# Designing a minibinder for a Streptomyces STAS domain protein

The target is a STAS domain-containing protein from Streptomyces, possibly just one domain of it. Its site comprises two largely helical stretches, where hydrophobic side chains lie among polar and charged ones.

Target sequence: MDRQTVGSVNRGRLRVGVRTEGRSEIVTVAGELDHHTAELLRAPLDDALEQGRARLVIDCSQLEFCDSTGLNVLLGARLKAEAAGGGVHLVSMLPVVARVFEITGADAVFTVHGSMEDALTD

Starting 64-residue minibinder: MSEKMRAQIEFLLSLYLENVKNQGMDPEVLMKELIKGLSKKAESEEEKEEVKEEVERRFEEFLQ

This is the structural model for those sequences.
């Protein structure tokens, strides 16, 4: 097993993981969140909300790209979560994504934490 | 109001209104939330008022 195949190297790929920690649903995102990949994140966020888990913590520490479609998915999840009595917490954004939030003004309409510890104790 | 703030209003408004349409949420609630968020970025009390008026105007246009 000395060579990766082309299928194991995935530009534009988003990987999404979900786990429960206390009252929070932790959703880990890695890669690029854009119009090609947005549904991979929207679906598990919607699933969590449908199951009544309205405190969503999104670990952005491996999120390398986010465009306007990605922001739309995150905003939609936040609005649904707040309507259910919870909210969305974005954690550990890399500088390139944080810059997109600042330029668009999205940093003013999301709750952002520098660390998972801060998000889980809020 | 700065050109940066005006561009941010336009961008965020488009995202919020898309979610009003897609999720059936109360546009007045979302309007007030957007005003609150953007007011934190305003550089003066005058700019806060300008932001509020612009967002309200855009929501009224959307609802007609």
């Amino acid at each position: 097993m000395d060579r990766q195949t082309v299928g194991s190297v995935n530009r534009g790929r988003l990987r999404v993981g979900v786990r429960t920690e206390g009252r929070s649903e932790i959703v880990t995102v890695a890669g690029e969140l854009d119009h090609h990949t947005a549904e991979l994140l929207r679906a598990p966020l919607d699933d969590a909300l449908e199951q009544g888990r309205a405190r969503l913590v999104i670990d952005c520490s491996q999120l390398e790209f986010c465009d306007s479609t990605g922001l739309n998915v995150l905003l939609g999840a936040r609005l649904k979560a707040e309507a259910a009595g919870g909210g969305v917490h974005l954690v550990s954004m890399l500088p390139v994504v944080a810059r997109v939030f600042e330029i668009t003004g999205a940093d003013a309409v999301f709750t952002v934490h520098g660390s998972m510890e801060d998000a889980l104790t809020d | 109001m700065s050109e940066k703030m005006r561009a941010q209003i336009e961008f965020l408004l488009s995202l919020y209104l898309e979610n009003v349409k897609n999720q059936g949420m109360d546009p007045e609630v979302l309007m007030k939330e957007l005003i609150k968020g953007l007011s934190k970025k305003a550089e003066s009390e005058e700019e806060k008022e300008e932001v509020k008026e612009e967002v309200e105007r855009r929501f009224e246009e959307f609802l007609q």

All structures and binding effects described here are computed predictions, not laboratory measurements.

The binder's first helix lays Phe11, Leu12, Leu15 and Tyr16 across a patch that includes target Leu71, Leu75 and Val109. Its second helix forms salt bridges with target Arg78 and Asp107. Each variant mutates the incumbent, the best binder so far, and is judged against it. Only gains are carried forward.

## Variant 1

What does Phe11Leu do to binding?

Result: A predicted loss. In the first helix, phenylalanine reaches target Ser68, Leu71 and Thr104, whereas leucine keeps only Thr104. The broad ring probably covers surface that a smaller side chain cannot.

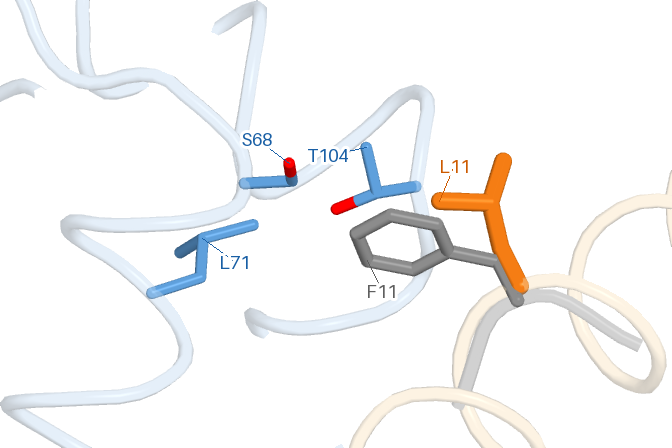
Phe11Leu beside target Ser68, Leu71 and Thr104, with the old side chain gray, the new orange and target residues blue. Throughout, dashed lines are the polar contacts of just the one model drawn; the discussion ignores those that don't recur across predictions.

## Variant 2

How does Met25Tyr+Glu33Leu+Lys41His fare?

Result: The predicted loss is large. Binder loop residue Tyr25 adds contact with target Gly76, but the second-helix mutations remove the salt bridges to target Arg78 and Asp107. Binder Lys4, Tyr16 and Asn19 also lose interactions. Lost charge pairing is a plausible cause, though no mutation is isolated.

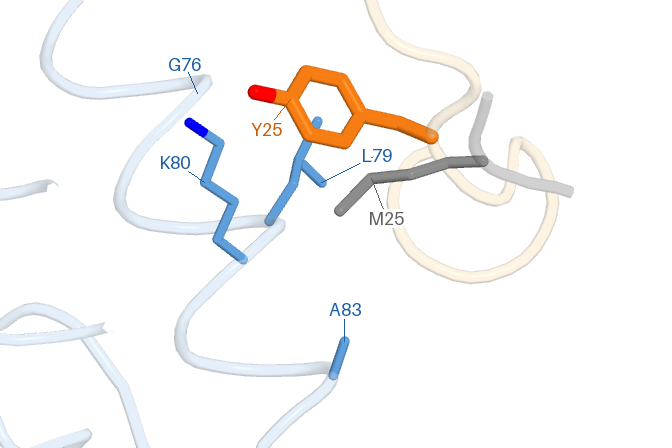
Met25Tyr with target Gly76, Leu79 and Lys80.

## Variant 3

What follows from Gln8Tyr+Glu33Trp+Lys41Ser?

Result: A large predicted loss. The binder cannot be placed reliably, so its new contacts are unknown. Gln8 hydrogen-bonds to the backbone of target Glu102 and Ile103, while Glu33 and Lys41 supply salt bridges. Replacing them together may remove too much polar anchoring.

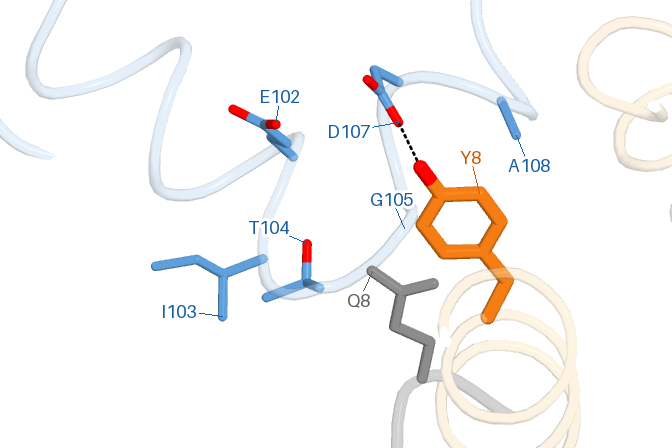
Gln8Tyr with target Glu102, Ile103, Thr104 and Gly105.

## Variant 4

Does Gln23Glu change anything?

Result: Predicted binding is about the same. At the end of the first helix, glutamate preserves the contact with target Lys80 and adds a salt bridge to it. The cost of drawing charges out of water may offset their attraction.

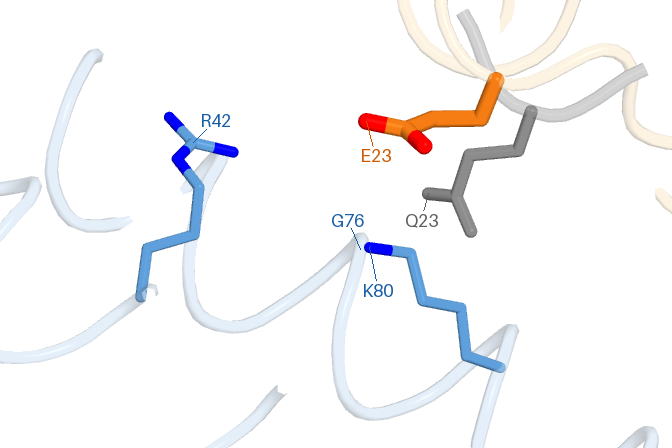
Gln23Glu with target Arg42, Gly76 and Lys80.

## Variant 5

What is the effect of Lys36Arg?

Result: Essentially no predicted change. Neither side chain at this second-helix position holds a lasting contact with the target. Binder Lys4 loses its salt bridge to target Glu102, suggesting that this pairing is dispensable.

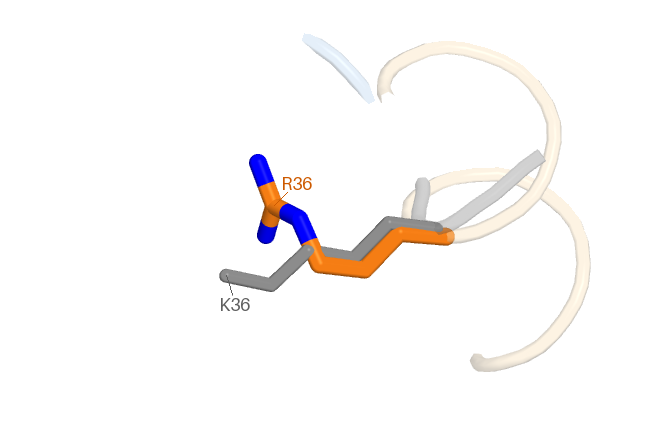
Lys36Arg, with no target residue near enough to draw.

## Variant 6

How does Lys4Arg+Gln8Val+Leu15His compare with the incumbent?

Result: It suffers a large predicted loss. No dependable bound arrangement emerges to explain it. Valine lacks the amide that Gln8 offers the target backbone, and histidine puts polarity where Leu15 meets target Leu71 and Asn72. Either first-helix change could contribute.

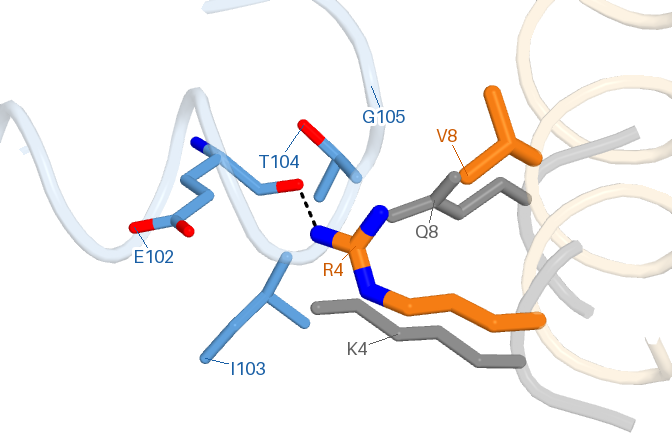
Gln8Val and Lys4Arg with target Glu102 through Gly105.

## Variant 7

What happens with Leu12Asn+Leu30Met+Gly37Tyr?

Result: A large loss is predicted, and the binder's placement is uncertain. Asparagine makes Leu12's hydrophobic contact with target Ala106 and Val109 hard to replace, while tyrosine may crowd the spot where Gly37 grazes target Ala108 and Val109. Neither explanation is tested separately.

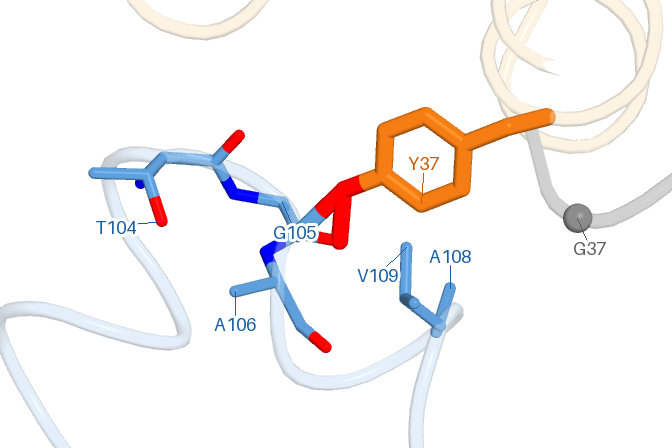
Gly37Tyr with target Ala106, Ala108 and Val109.

## Variant 8

What does Gln8Asn do?

Result: Predicted binding holds level. The shorter amide hydrogen-bonds to the backbone of target Ile103 and Thr104 instead of Glu102 and Ile103, and still rests against Thr104 and Gly105. Either arrangement appears to serve.

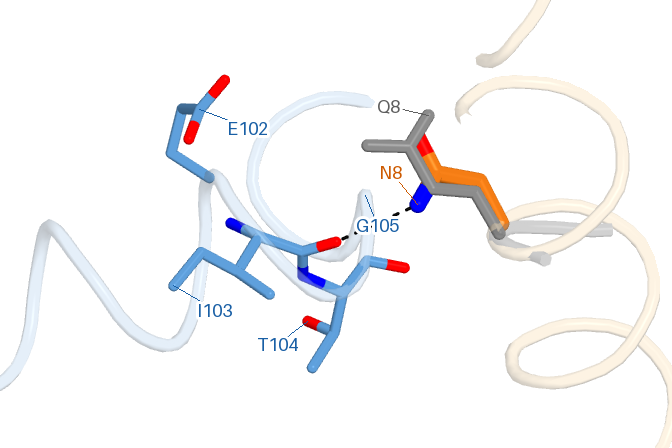
Gln8Asn with target Glu102 through Gly105.

## Variant 9

How does Glu33Asp fare?

Result: A large predicted gain makes this the incumbent. Both acids form a salt bridge from the second helix to target Arg78, and both sit near the like charge of target Glu82. Binder Gln23 loosens against target Lys80. The shorter, less flexible aspartate may pair more favorably, but the contacts do not explain the gain.

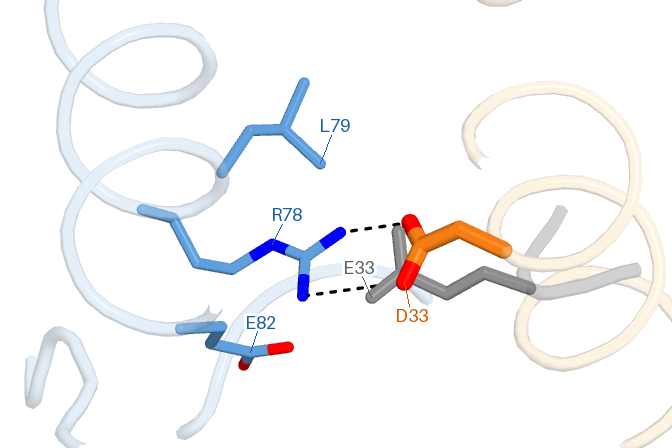
Glu33Asp with target Arg78, Leu79 and Glu82.

## Variant 10

What comes of Gln23Pro+Met25Leu+Leu30Ala?

Result: The prediction is about even. Leu25 preserves the loop's contacts with target Leu79 and Lys80, while Pro23 and Ala30 make no lasting ones. Binder Tyr16 picks up target Leu79 as binder positions 19 and 30 release it, perhaps compensating.

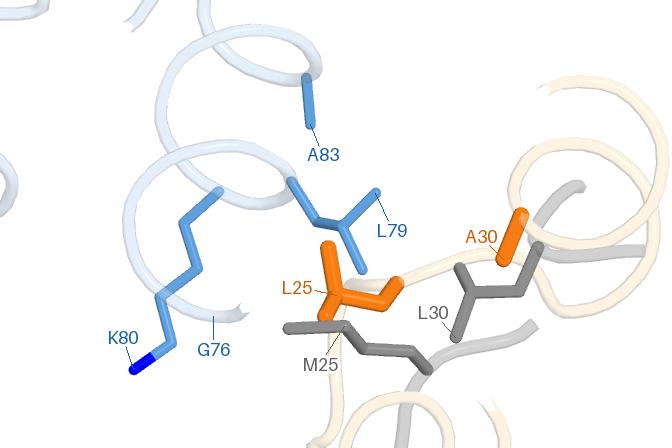
Met25Leu and Leu30Ala with target Gly76, Leu79 and Lys80.

## Variant 11

Where does Asp33Asn+Leu34Ile+Lys40Phe stand?

Result: It brings a large predicted loss. Neutral Asn33 gives up the salt bridge to target Arg78, Ile34 loses a faint contact with target Val109, and Phe40 drops lysine's hydrogen bond to the backbone of target Ala108. Together they probably loosen the second helix's hold.

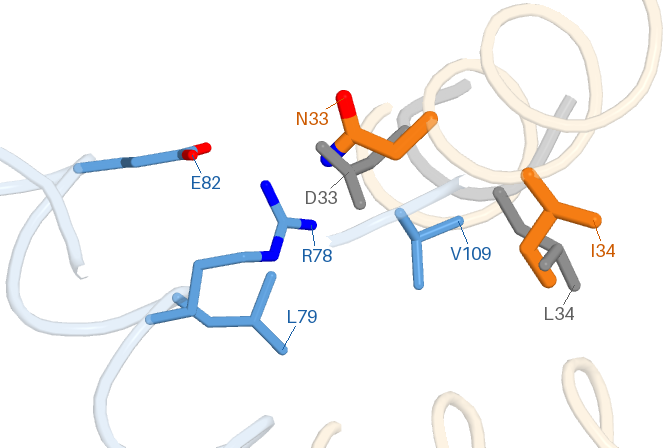
Asp33Asn and Leu34Ile with target Arg78, Glu82 and Val109.

## Variant 12

Does Gly37Ser make a difference?

Result: No appreciable change is predicted. Glycine only brushes target Ala108 and Val109, whereas serine settles against Val109. There seems to be room for a small side chain, but little reward.

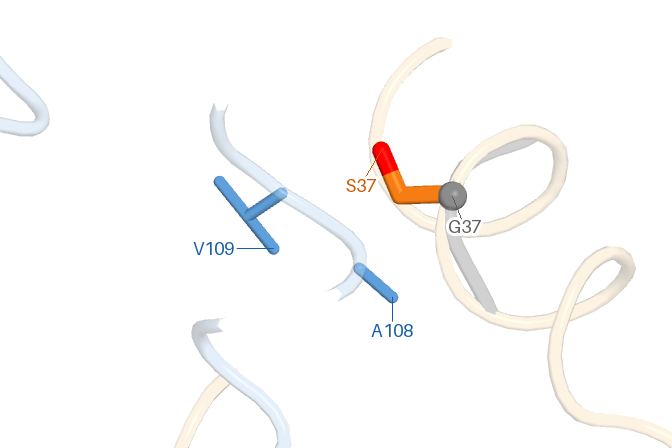
Gly37Ser with target Ala108 and Val109.

## Variant 13

What is the effect of Leu34Val?

Result: A large predicted loss. A light contact with target Val109 disappears, as does the incumbent's hydrogen bond from Asn19 to target Asn72. That hardly explains the size. Valine, shorter and less suited to helices, may disturb how the binder's own helices fit together.

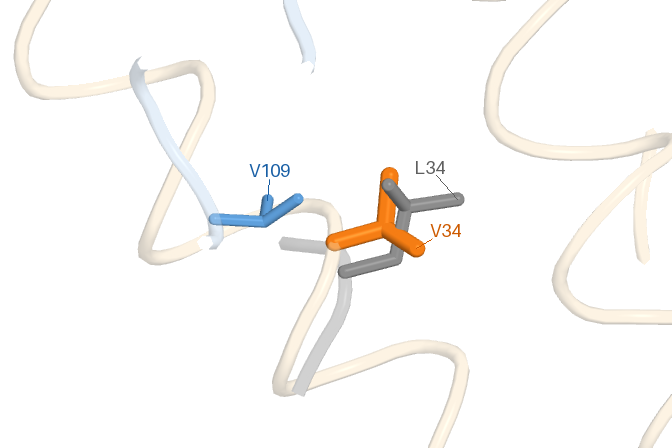
Leu34Val with target Val109.

## Variant 14

How does Gln8Glu+Phe11Ala+Leu30Phe compare?

Result: The variant shows a large predicted loss. Glu8 loses the hydrogen bonds to the target backbone, and Ala11 no longer reaches target Ser68 or Leu71, echoing Phe11Leu. Phe30 still meets target Leu79, but binder Lys4 and Asn19 lose interactions. The blame cannot be divided among the mutations.

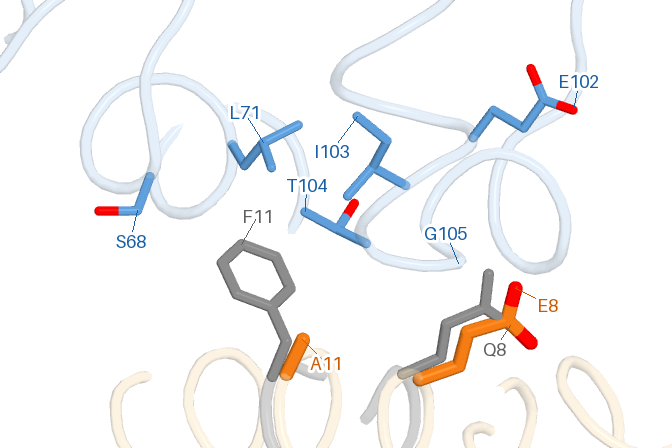
Gln8Glu and Phe11Ala with target Ser68, Leu71 and Glu102 through Gly105.

## Variant 15

What happens with Gln8Arg+Glu18Asp+Asp33Glu?

Result: The predicted loss is large. Arg8 adds a salt bridge to target Glu102, Asp18 keeps the hydrogen bond to target Asn72, and Glu33 still pairs with target Arg78, so the contacts offer no explanation. Undoing Glu33Asp is the likeliest cause, given its effect alone.

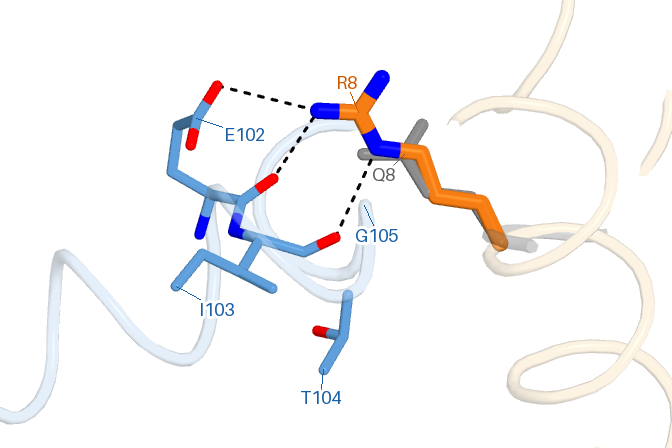
Gln8Arg with target Glu102 through Gly105.

## Variant 16

What does Gln23Asn do?

Result: It is neutral in the prediction. Asparagine lies against target Lys80, which the incumbent's glutamine only skims. As with glutamate and proline here, contact with that lysine seems to matter little.

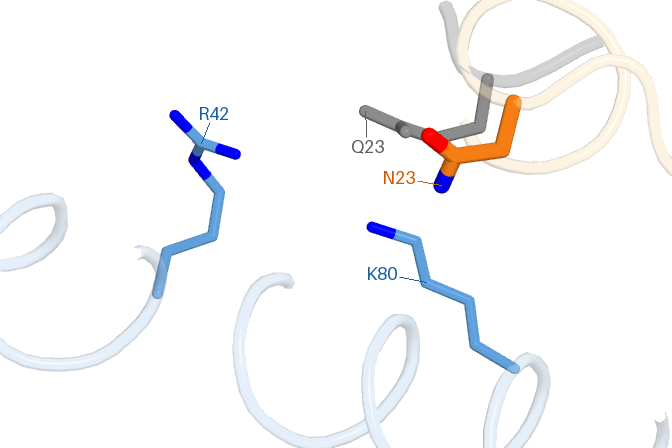
Gln23Asn with target Arg42 and Lys80.

## Variant 17

How does Gln8Met fare?

Result: Predicted binding stays much the same. Methionine remains against target Thr104 and Gly105 without glutamine's hydrogen bonds, and binder Lys4 loses its salt bridge. Those polar links appear optional, perhaps because nonpolar contact can substitute.

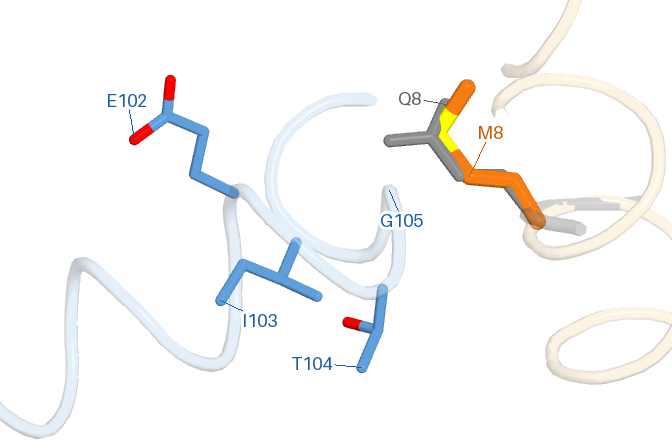
Gln8Met with target Glu102 through Gly105.

## Variant 18

What comes of Leu12Trp+Glu18Asp+Gly37Ser?

Result: A predicted gain, and all three mutations enter the incumbent. Where Leu12 meets target Gly105 and Ala106, tryptophan spans target Leu71, Leu75, Ala106, Val109 and Phe110 and hydrogen-bonds to the backbone of target Thr104. Its large ring and NH donor suit a hydrophobic patch bordered by backbone.

Asp18 retains the hydrogen bond to target Asn72, while binder Ser37 and Lys40 lean on target Val109 and Ala108, respectively. Binder Lys4 and Gln8 lose their bonds to target Glu102. Gly37Ser alone is neutral, but the other mutations are not isolated, so the gain belongs to the combination.

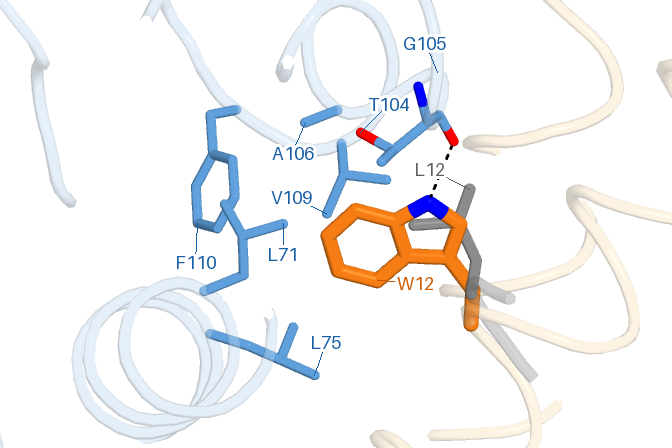
Leu12Trp with target Leu71, Leu75, Thr104, Val109 and Phe110.

## Variant 19

What is the effect of Lys4Asn?

Result: The prediction is essentially unchanged. Early in the first helix, lysine now only grazes target Glu102 and Ile103, and asparagine grazes Ile103 alone. There is apparently little to lose.

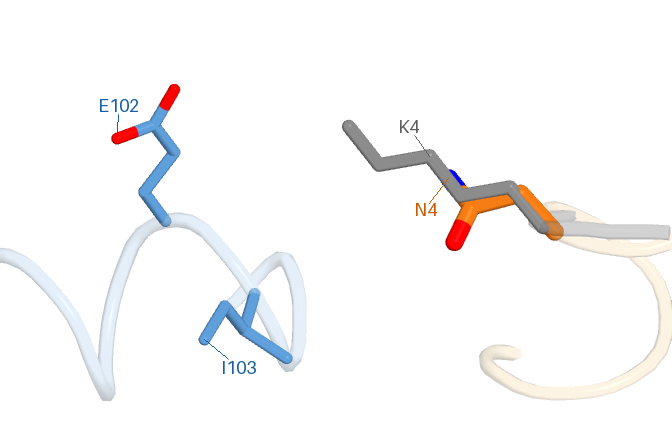
Lys4Asn with target Glu102 and Ile103.

## What this target wants

The best design carries Leu12Trp+Glu18Asp+Glu33Asp+Gly37Ser, a large predicted gain over the start with a confidently modelled interface.

Final sequence: MSEKMRAQIEFWLSLYLDNVKNQGMDPEVLMKDLIKSLSKKAESEEEKEEVKEEVERRFEEFLQ

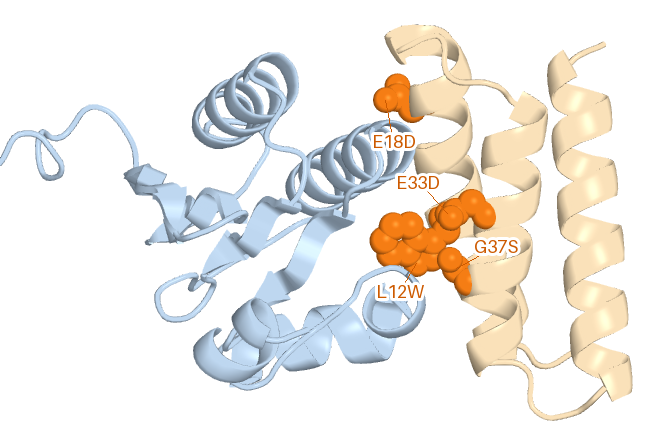
The final complex, with the target pale blue, the binder pale orange and side chains that differ from the start as orange spheres.

On the binder's first helix, the predictions favor aromatic side chains over the patch around target Leu71 and Leu75: Phe11 and, within its combination, Trp12. Leu15 and Tyr16 extend that face, while the polar Asp18 and Asn19 hydrogen-bond to target Asn72.

On the second helix, they most clearly favor aspartate at position 33, facing target Arg78. They also support keeping Leu34, a small residue at 37 and, less certainly, Lys41 opposite target Asp107. Binder positions 4, 23 and 36 tolerate the single mutations tried, and position 8 accepts glutamine, asparagine or methionine.

The predictions disfavor shrinking Phe11, putting valine at 34, lengthening Asp33 to glutamate, and combinations that strip the second helix of its salt bridges.